# Reading a minibinder interface on an Agenet domain

A phenylalanine in a loop is the landmark of this site. It belongs to an Agenet domain-containing protein from Rosoideae, of which the sequence here may be a single domain. Other hydrophobic side chains lie around it, bordered by many acidic ones.

Target sequence: MAFHSQSSFQRGDKVEICSKVEGFLGSYFEAIIVANMGTNYVVQYKNLMEEFDESVPLKETVMAGEVRPLPPDITEASVFHLGDKIDAYDLDGWWVGTISSEKNSSGRYSVFFETTGQELAYPILKLRVHQEWRNGKWVSSKKTKRNAVRC

Starting minibinder, 66 residues: SLKRKKILLRTLKDALAPLLAYIEANGGESEEGQNVSQKIARIRQNMSMLKKSIAKDEAEEAAEQQ

A model of the two together, with the target as the first chain:
Amino acid sequence: MAFHSQSSFQRGDKVEICSKVEGFLGSYFEAIIVANMGTNYVVQYKNLMEEFDESVPLKETVMAGEVRPLPPDITEASVFHLGDKIDAYDLDGWWVGTISSEKNSSGRYSVFFETTGQELAYPILKLRVHQEWRNGKWVSSKKTKRNAVRC
Amino acid sequence: SLKRKKILLRTLKDALAPLLAYIEANGGESEEGQNVSQKIARIRQNMSMLKKSIAKDEAEEAAEQQ
């Protein structure tokens, strides 16, 4: 029974936080919902730890607009092509980039990060298809043109 | 939040140190050295933006306490 809509999260739900922090725009960090506070949620991060104790996961309040479900696993994406919009896993989160080379002899793809202007190499297991959460639906970035980072 | 920003900054600092050590030991001209140099540049740019955001938040907090 689908008791709750995807725009309303409850304690225990696995989610991603869409960072609005300068220097981290275009990133997604996995977390679990601790509490629904109305316009805000209390979340606990999977991989970001408290400054005073690196064994304690960070807990904080975030705005509802910063929260999305975990994106579906797109298994059909077993290969990427030049210009594909993807997320690369690095620095404890997922980062939006664009495939800038075909897979090289070492098995890695080059990824261009427009926000900072660098090109870095990643194996396919660190990459996923970029998806956006809009009005309760997952949409392909190829169908959406925008000037700002979206959740 | 300011707390998350400070934690993200520490993540970047921790990631930066081994990359700088690699360049010190091996240089930046090989294919791997160029990739490491790109990652250093990306991390430094992210840190710069984040430090500015933290400084703004801390100034705002100081003003509210006056």

The binder meets the target with two helices, and both touch that phenylalanine, the target's F24. All structures and binding outcomes here come from computation, and none has been measured. Each variant makes one change to the parent sequence, meaning the best design so far, and is compared with it.

## The F24 loop and the binder's N-terminus

L50A shortens a leucine in the binder's second helix that rests against the target's F24. Computed binding stays about level. The alanine only grazes the target's E22 and F24, which suggests that the leucine's contact contributes little. The starting design remains the parent sequence.

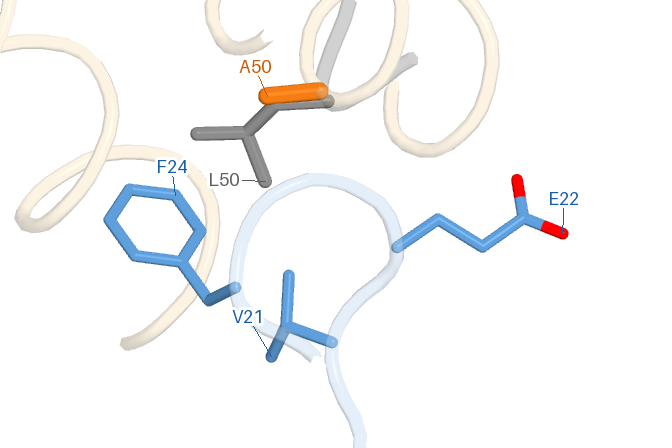
L50A near the target's V21, E22 and F24, with the old side chain in gray, the new one in orange and target residues in blue. In every panel, a dashed line is a polar contact in that particular model; the discussion ignores those that don't recur across predictions.

At the binder's N-terminus, S1A removes the hydroxyl from a serine that hydrogen bonds to the target's E60. There is no real change in computed binding. Alanine makes only a glancing contact with E60, and a hydrogen bond at a mobile chain end is probably worth little, since water can replace it.

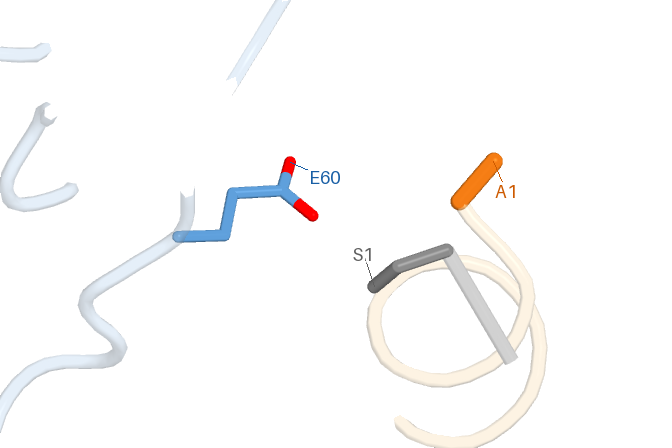
S1A beside the target's E60.

L50F puts an aromatic ring in place of the binder leucine that touches the target's F24. Computed binding holds steady. The ring lies against the target's G23 and F24, while the binder's first helix trades some contacts around V21 and F24. With both a smaller and a larger residue tolerated, size seems to matter little here.

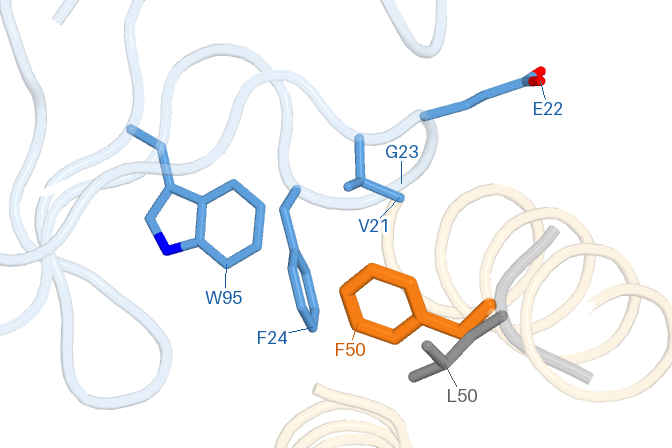
L50F with the target's V21, E22, G23, F24 and W95.

The binder's R4 hydrogen bonds to the target's Y45 and forms salt bridges with its E60 and E66. With R4Q, computed binding goes down. Glutamine keeps the bond to Y45 and still touches E60, but both salt bridges vanish, and the binder's E32 and Q38 lose contacts farther away. The likely lesson is that these two target carboxylates need a positive partner. R4 stays.

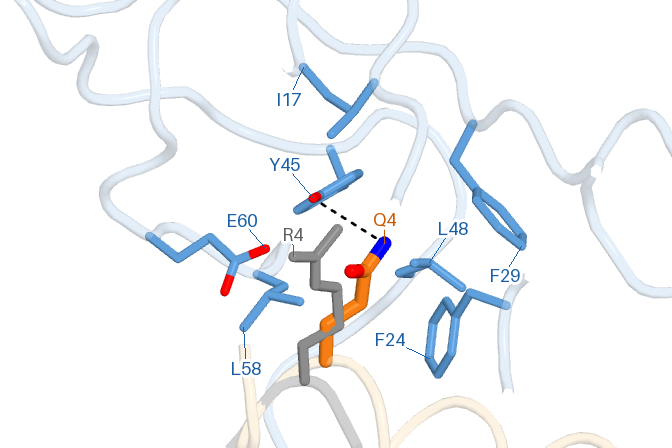
R4Q among target residues including Y45, L58 and E60.

## Around the target's T116 and its V21–F24 stretch

Q45R gives a positive charge to a second-helix position where the binder's glutamine leans on the target's T116. Computed binding is essentially unchanged. Arginine touches the same threonine and finds no salt bridge, so its charge appears to go unused.

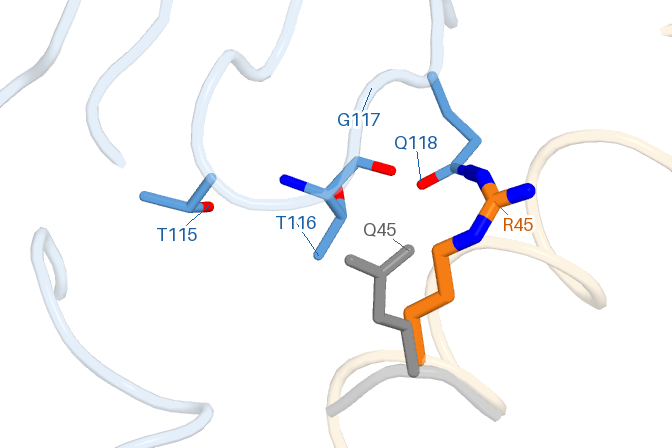
Q45R beside the target's T115, T116, G117 and Q118.

The binder's S53 just brushes the target's E22, and S53E makes it longer and acidic. This leaves computed binding about where it was. The glutamate reaches the target's V21 and E22 but brings two negative charges together, so added contact and repulsion may offset each other.

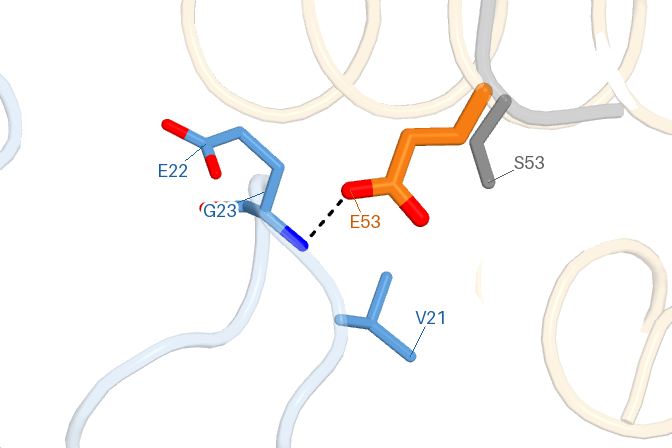
S53E facing the target's V21, E22 and G23.

K5L replaces a first-helix lysine that lies against the target's V21. No clear shift in computed binding follows. Leucine touches V21 as well, plausibly doing the job of the lysine's hydrocarbon stem. The parent sequence is still the starting design.

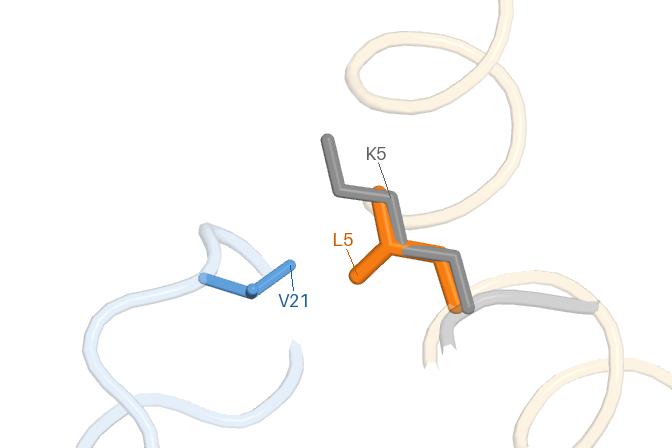
K5L next to the target's V21.

## The first helix and the surface around the target's L48

The binder's L8 sits among the target's V21, F24 and L48, and L8Q makes it polar. Computed binding is about the same. Of those three partners, glutamine keeps only F24, and the binder's salt bridges shift, with R10 moving from the target's E54 to E51 and R4 losing E66. The contacts do not explain why these losses cost so little.

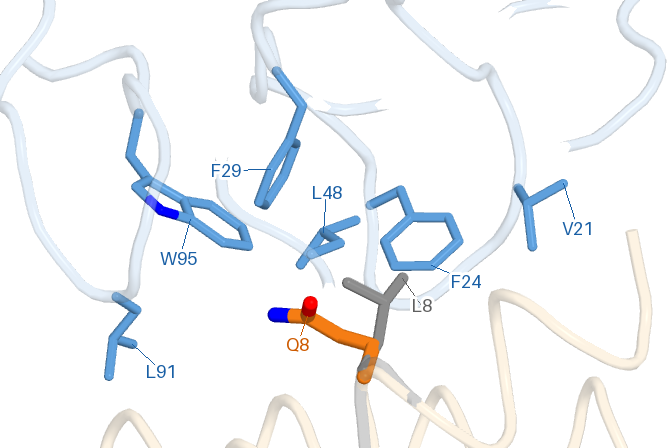
L8Q with target residues including V21, F24, F29 and L48.

Next door, I7Y replaces a binder isoleucine that contacts the target's E51 and L58. Computed binding goes down. The tyrosine lies along the target's L48 and M49 and hydrogen bonds to the backbone of N47, giving up both original partners. The binder's L8 also loses the target's V21 and L48, and its L12 loses F24. The ring may be too bulky for the isoleucine's place, disturbing the helix as it settles elsewhere. I7 is retained.

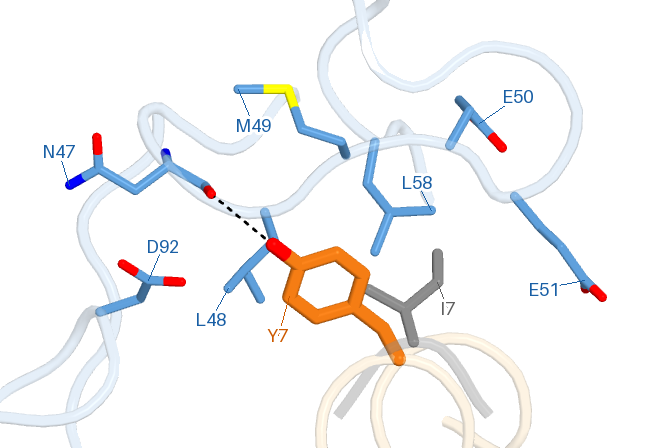
I7Y near the target's N47, L48, M49, E51 and L58.

L8M offers a flexible hydrophobic chain where the binder's leucine meets the target's V21, F24 and L48. Computed binding hardly moves. Methionine keeps F24 and reaches the target's F29 while letting go of V21 and L48, apparently an even trade.

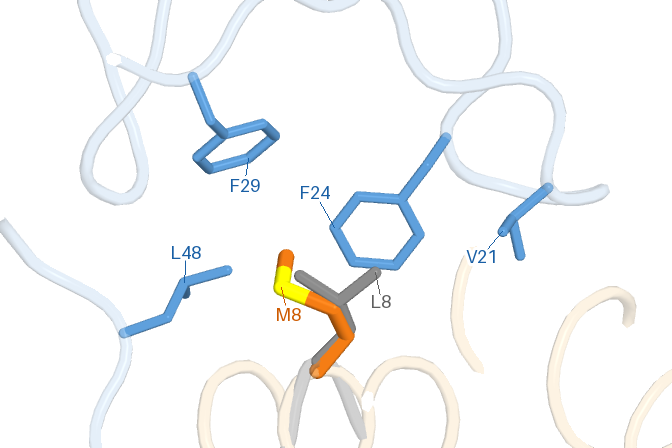
L8M among the target's V21, F24, F29 and L48.

## The second helix along the target's G23 and L91

The binder's M49 lies over the target's E22 and G23. After M49Q, computed binding shows no appreciable difference. Glutamine keeps both contacts and adds a hydrogen bond to the G23 backbone, which perhaps only repays the cost of taking its amide out of water.

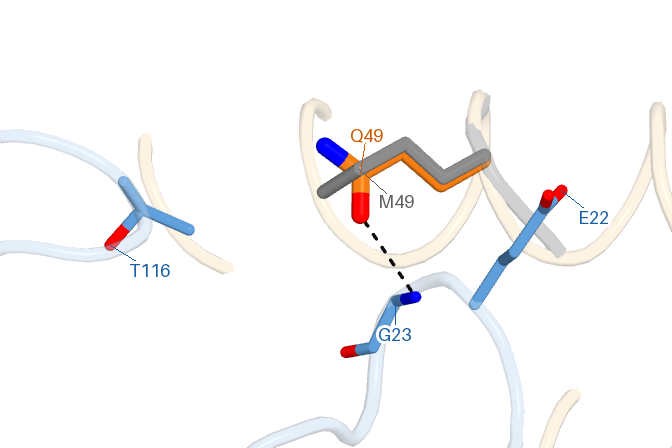
M49Q with the target's E22, G23 and T116.

I43F enlarges a binder isoleucine that touches the target's L91. Computed binding neither rises nor falls noticeably. The ring finds only that same leucine, while the binder's Q38 loses a backbone hydrogen bond to the target's E119 and its R42 leaves W95. The extra bulk seems to have nothing more to grip.

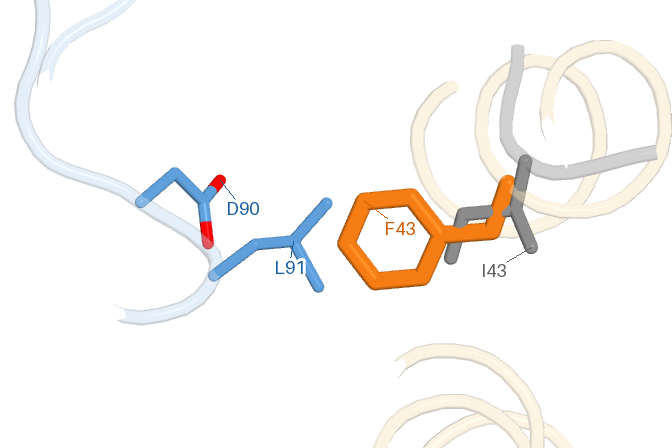
I43F beside the target's D90 and L91.

## Both helices near the F24 loop, and their outlying positions

L8I moves the branch point of the binder leucine that contacts the target's V21, F24 and L48. Once more, computed binding is level with that of the parent sequence. Isoleucine touches the target's F24, F29 and L48. As with methionine, reaching F29 while losing V21 brings no evident benefit.

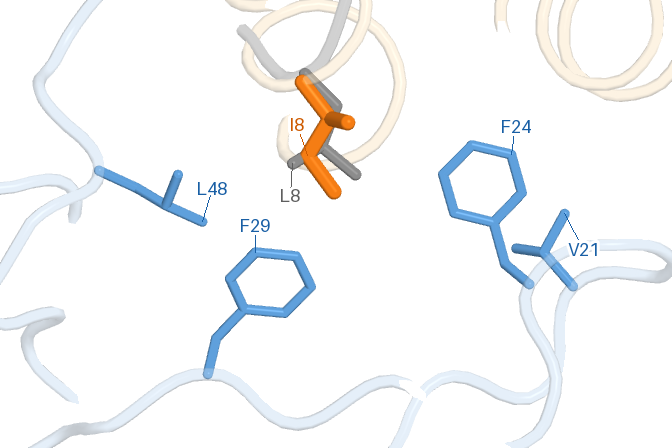
L8I among the target's V21, F24, F29 and L48.

K56E reverses the charge of a second-helix lysine that has no lasting contact with the target. Computed binding is indifferent to the change. The glutamate has no regular partner either and is probably too far away for its charge to count.

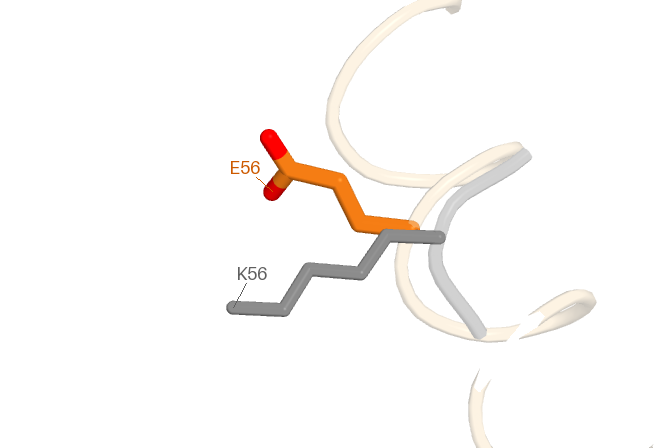
K56E, with no target residue close enough to be drawn.

The binder's N46 touches the target's G23 and hydrogen bonds to its backbone. N46Q lengthens that side chain by one methylene, and computed binding goes up. Glutamine keeps the hydrogen bond, while the binder's S53 settles against the target's E22 and its R42 leaves W95. These contacts do not clearly explain the gain, though a longer chain may reach the glycine backbone with less strain. N46Q is carried forward into a new parent sequence.

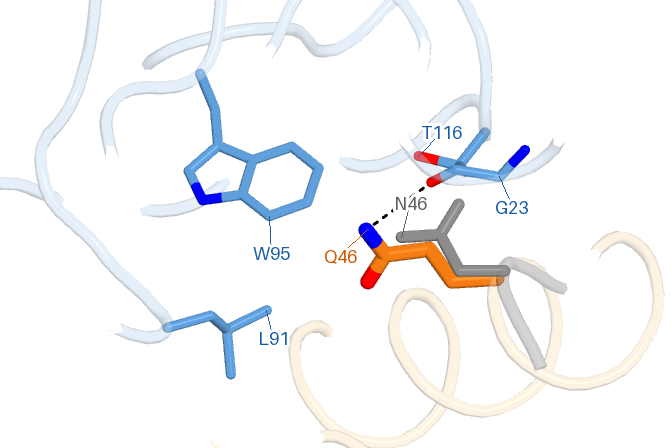
N46Q with the target's G23, L91, W95 and T116.

On this background, L8Y puts a phenol ring where the binder's leucine touches the target's V21, F24 and L48. Computed binding goes up again. Tyrosine holds all three partners, adds the target's F29 and S19, and hydrogen bonds to S19. The binder's K3 also gains a bond to the backbone of the target's K59. Glutamine, methionine and isoleucine, all tried alongside N46, each covered only part of this patch. Tyrosine probably succeeds by spanning it and placing a hydroxyl at its polar edge. The parent sequence now carries L8Y/N46Q.

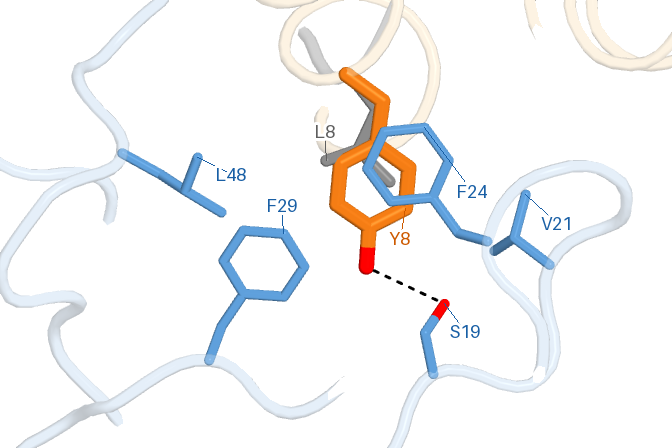
L8Y among the target's S19, V21, F24, F29 and L48.

E31A trims a second-helix glutamate that makes only faint contact with the target's N104. The effect on computed binding is negligible. Alanine has no persistent target contact, suggesting that this position lies outside the working interface, and the parent sequence keeps E31.

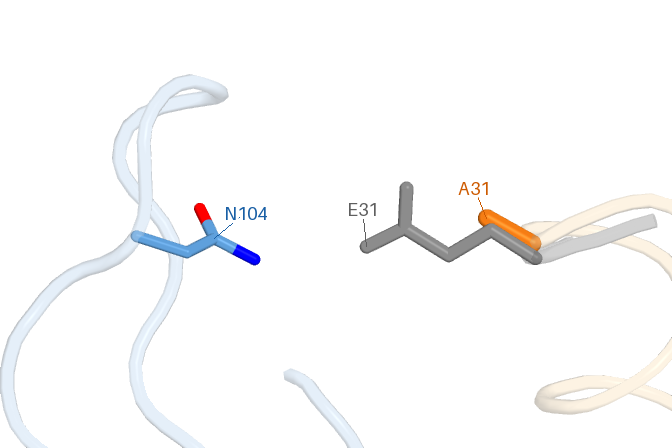
E31A near the target's N104.

Y8V substitutes a small branched residue for the binder tyrosine that bonds to the target's S19 and touches V21, F24, F29 and L48. Here computed binding goes down. Valine reaches only F24 and L48, and the binder's K3 loses its bond to the target's K59 backbone. This supports the inference that tyrosine's advantage comes from its reach and its hydroxyl, although the two are not separated. Y8 is kept.

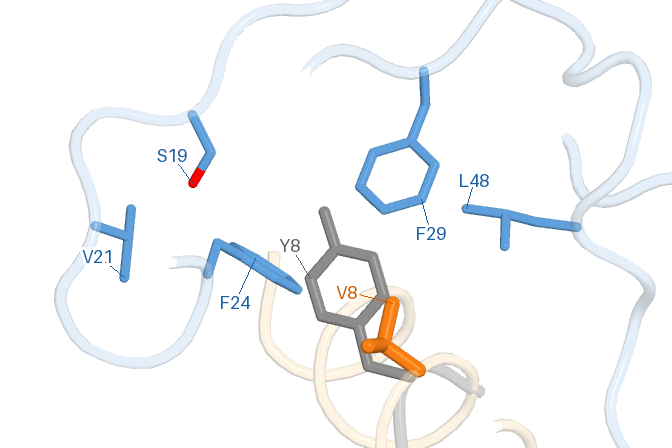
Y8V with the target's S19, V21, F24, F29 and L48.

## The target's D90 and L120

The binder's K39 forms a salt bridge with the target's D90 and lies against L120. With K39P, computed binding goes down. Proline still touches L120, and the binder's R42 takes over the bridge to D90. However, the binder's E32 loses its salt bridge with the target's R108, and its N35 loses a hydrogen bond to the A121 backbone. Proline lacks the amide hydrogen that a helix needs, so distortion of the second helix may matter as much as the missing charge. K39 stays.

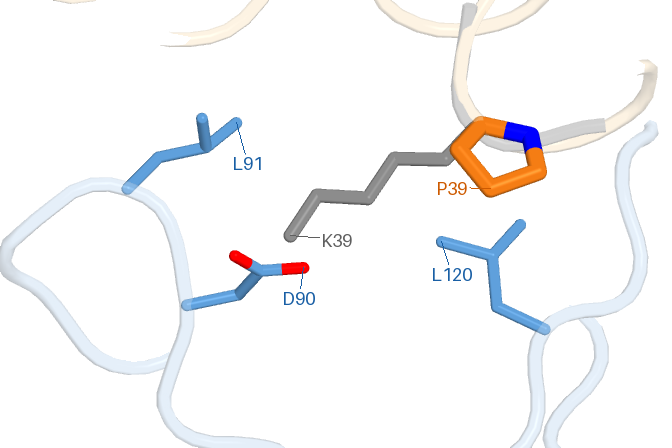
K39P beside the target's D90, L91 and L120.

## What this target asks of a binder

The best design overall is L8Y/N46Q, whose computed binding is far above that of the starting design and whose interface is predicted with confidence.

Final sequence: SLKRKKIYLRTLKDALAPLLAYIEANGGESEEGQNVSQKIARIRQQMSMLKKSIAKDEAEEAAEQQ

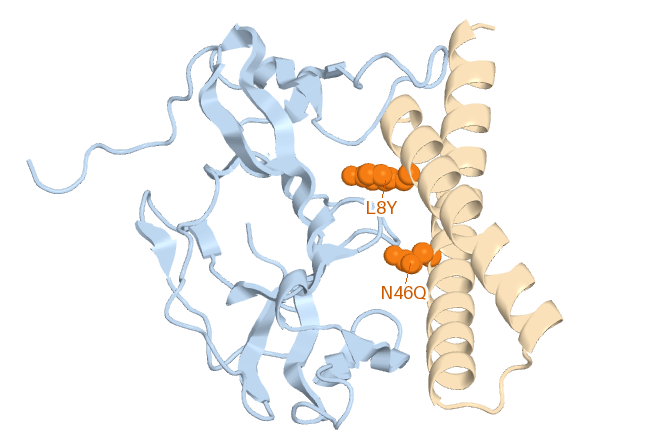
The final complex, with the target in pale blue, the binder in pale orange and the side chains that differ from the start as orange spheres.

On the binder's first helix, the predictions favor tyrosine at position 8, covering the target's V21, F24, F29 and L48 and bonding to S19. They favor a positive arginine at position 4 for the target's E60 and E66, and isoleucine over tyrosine at position 7, against the target's L58.

On the second helix, they favor glutamine over asparagine at position 46, bonded to the target's G23 backbone, and lysine over proline at position 39, facing the target's D90. The binder's E32, N35, Q38 and R42 also hold the target in the model, but no variant tests them directly. Binder positions 1, 5, 31, 43, 45, 49, 50, 53 and 56 tolerate the changes tried, with no predicted gain.

The predictions argue against neutralizing the binder's R4, putting a bulky ring at position 7, shrinking Y8 or placing proline within the second helix.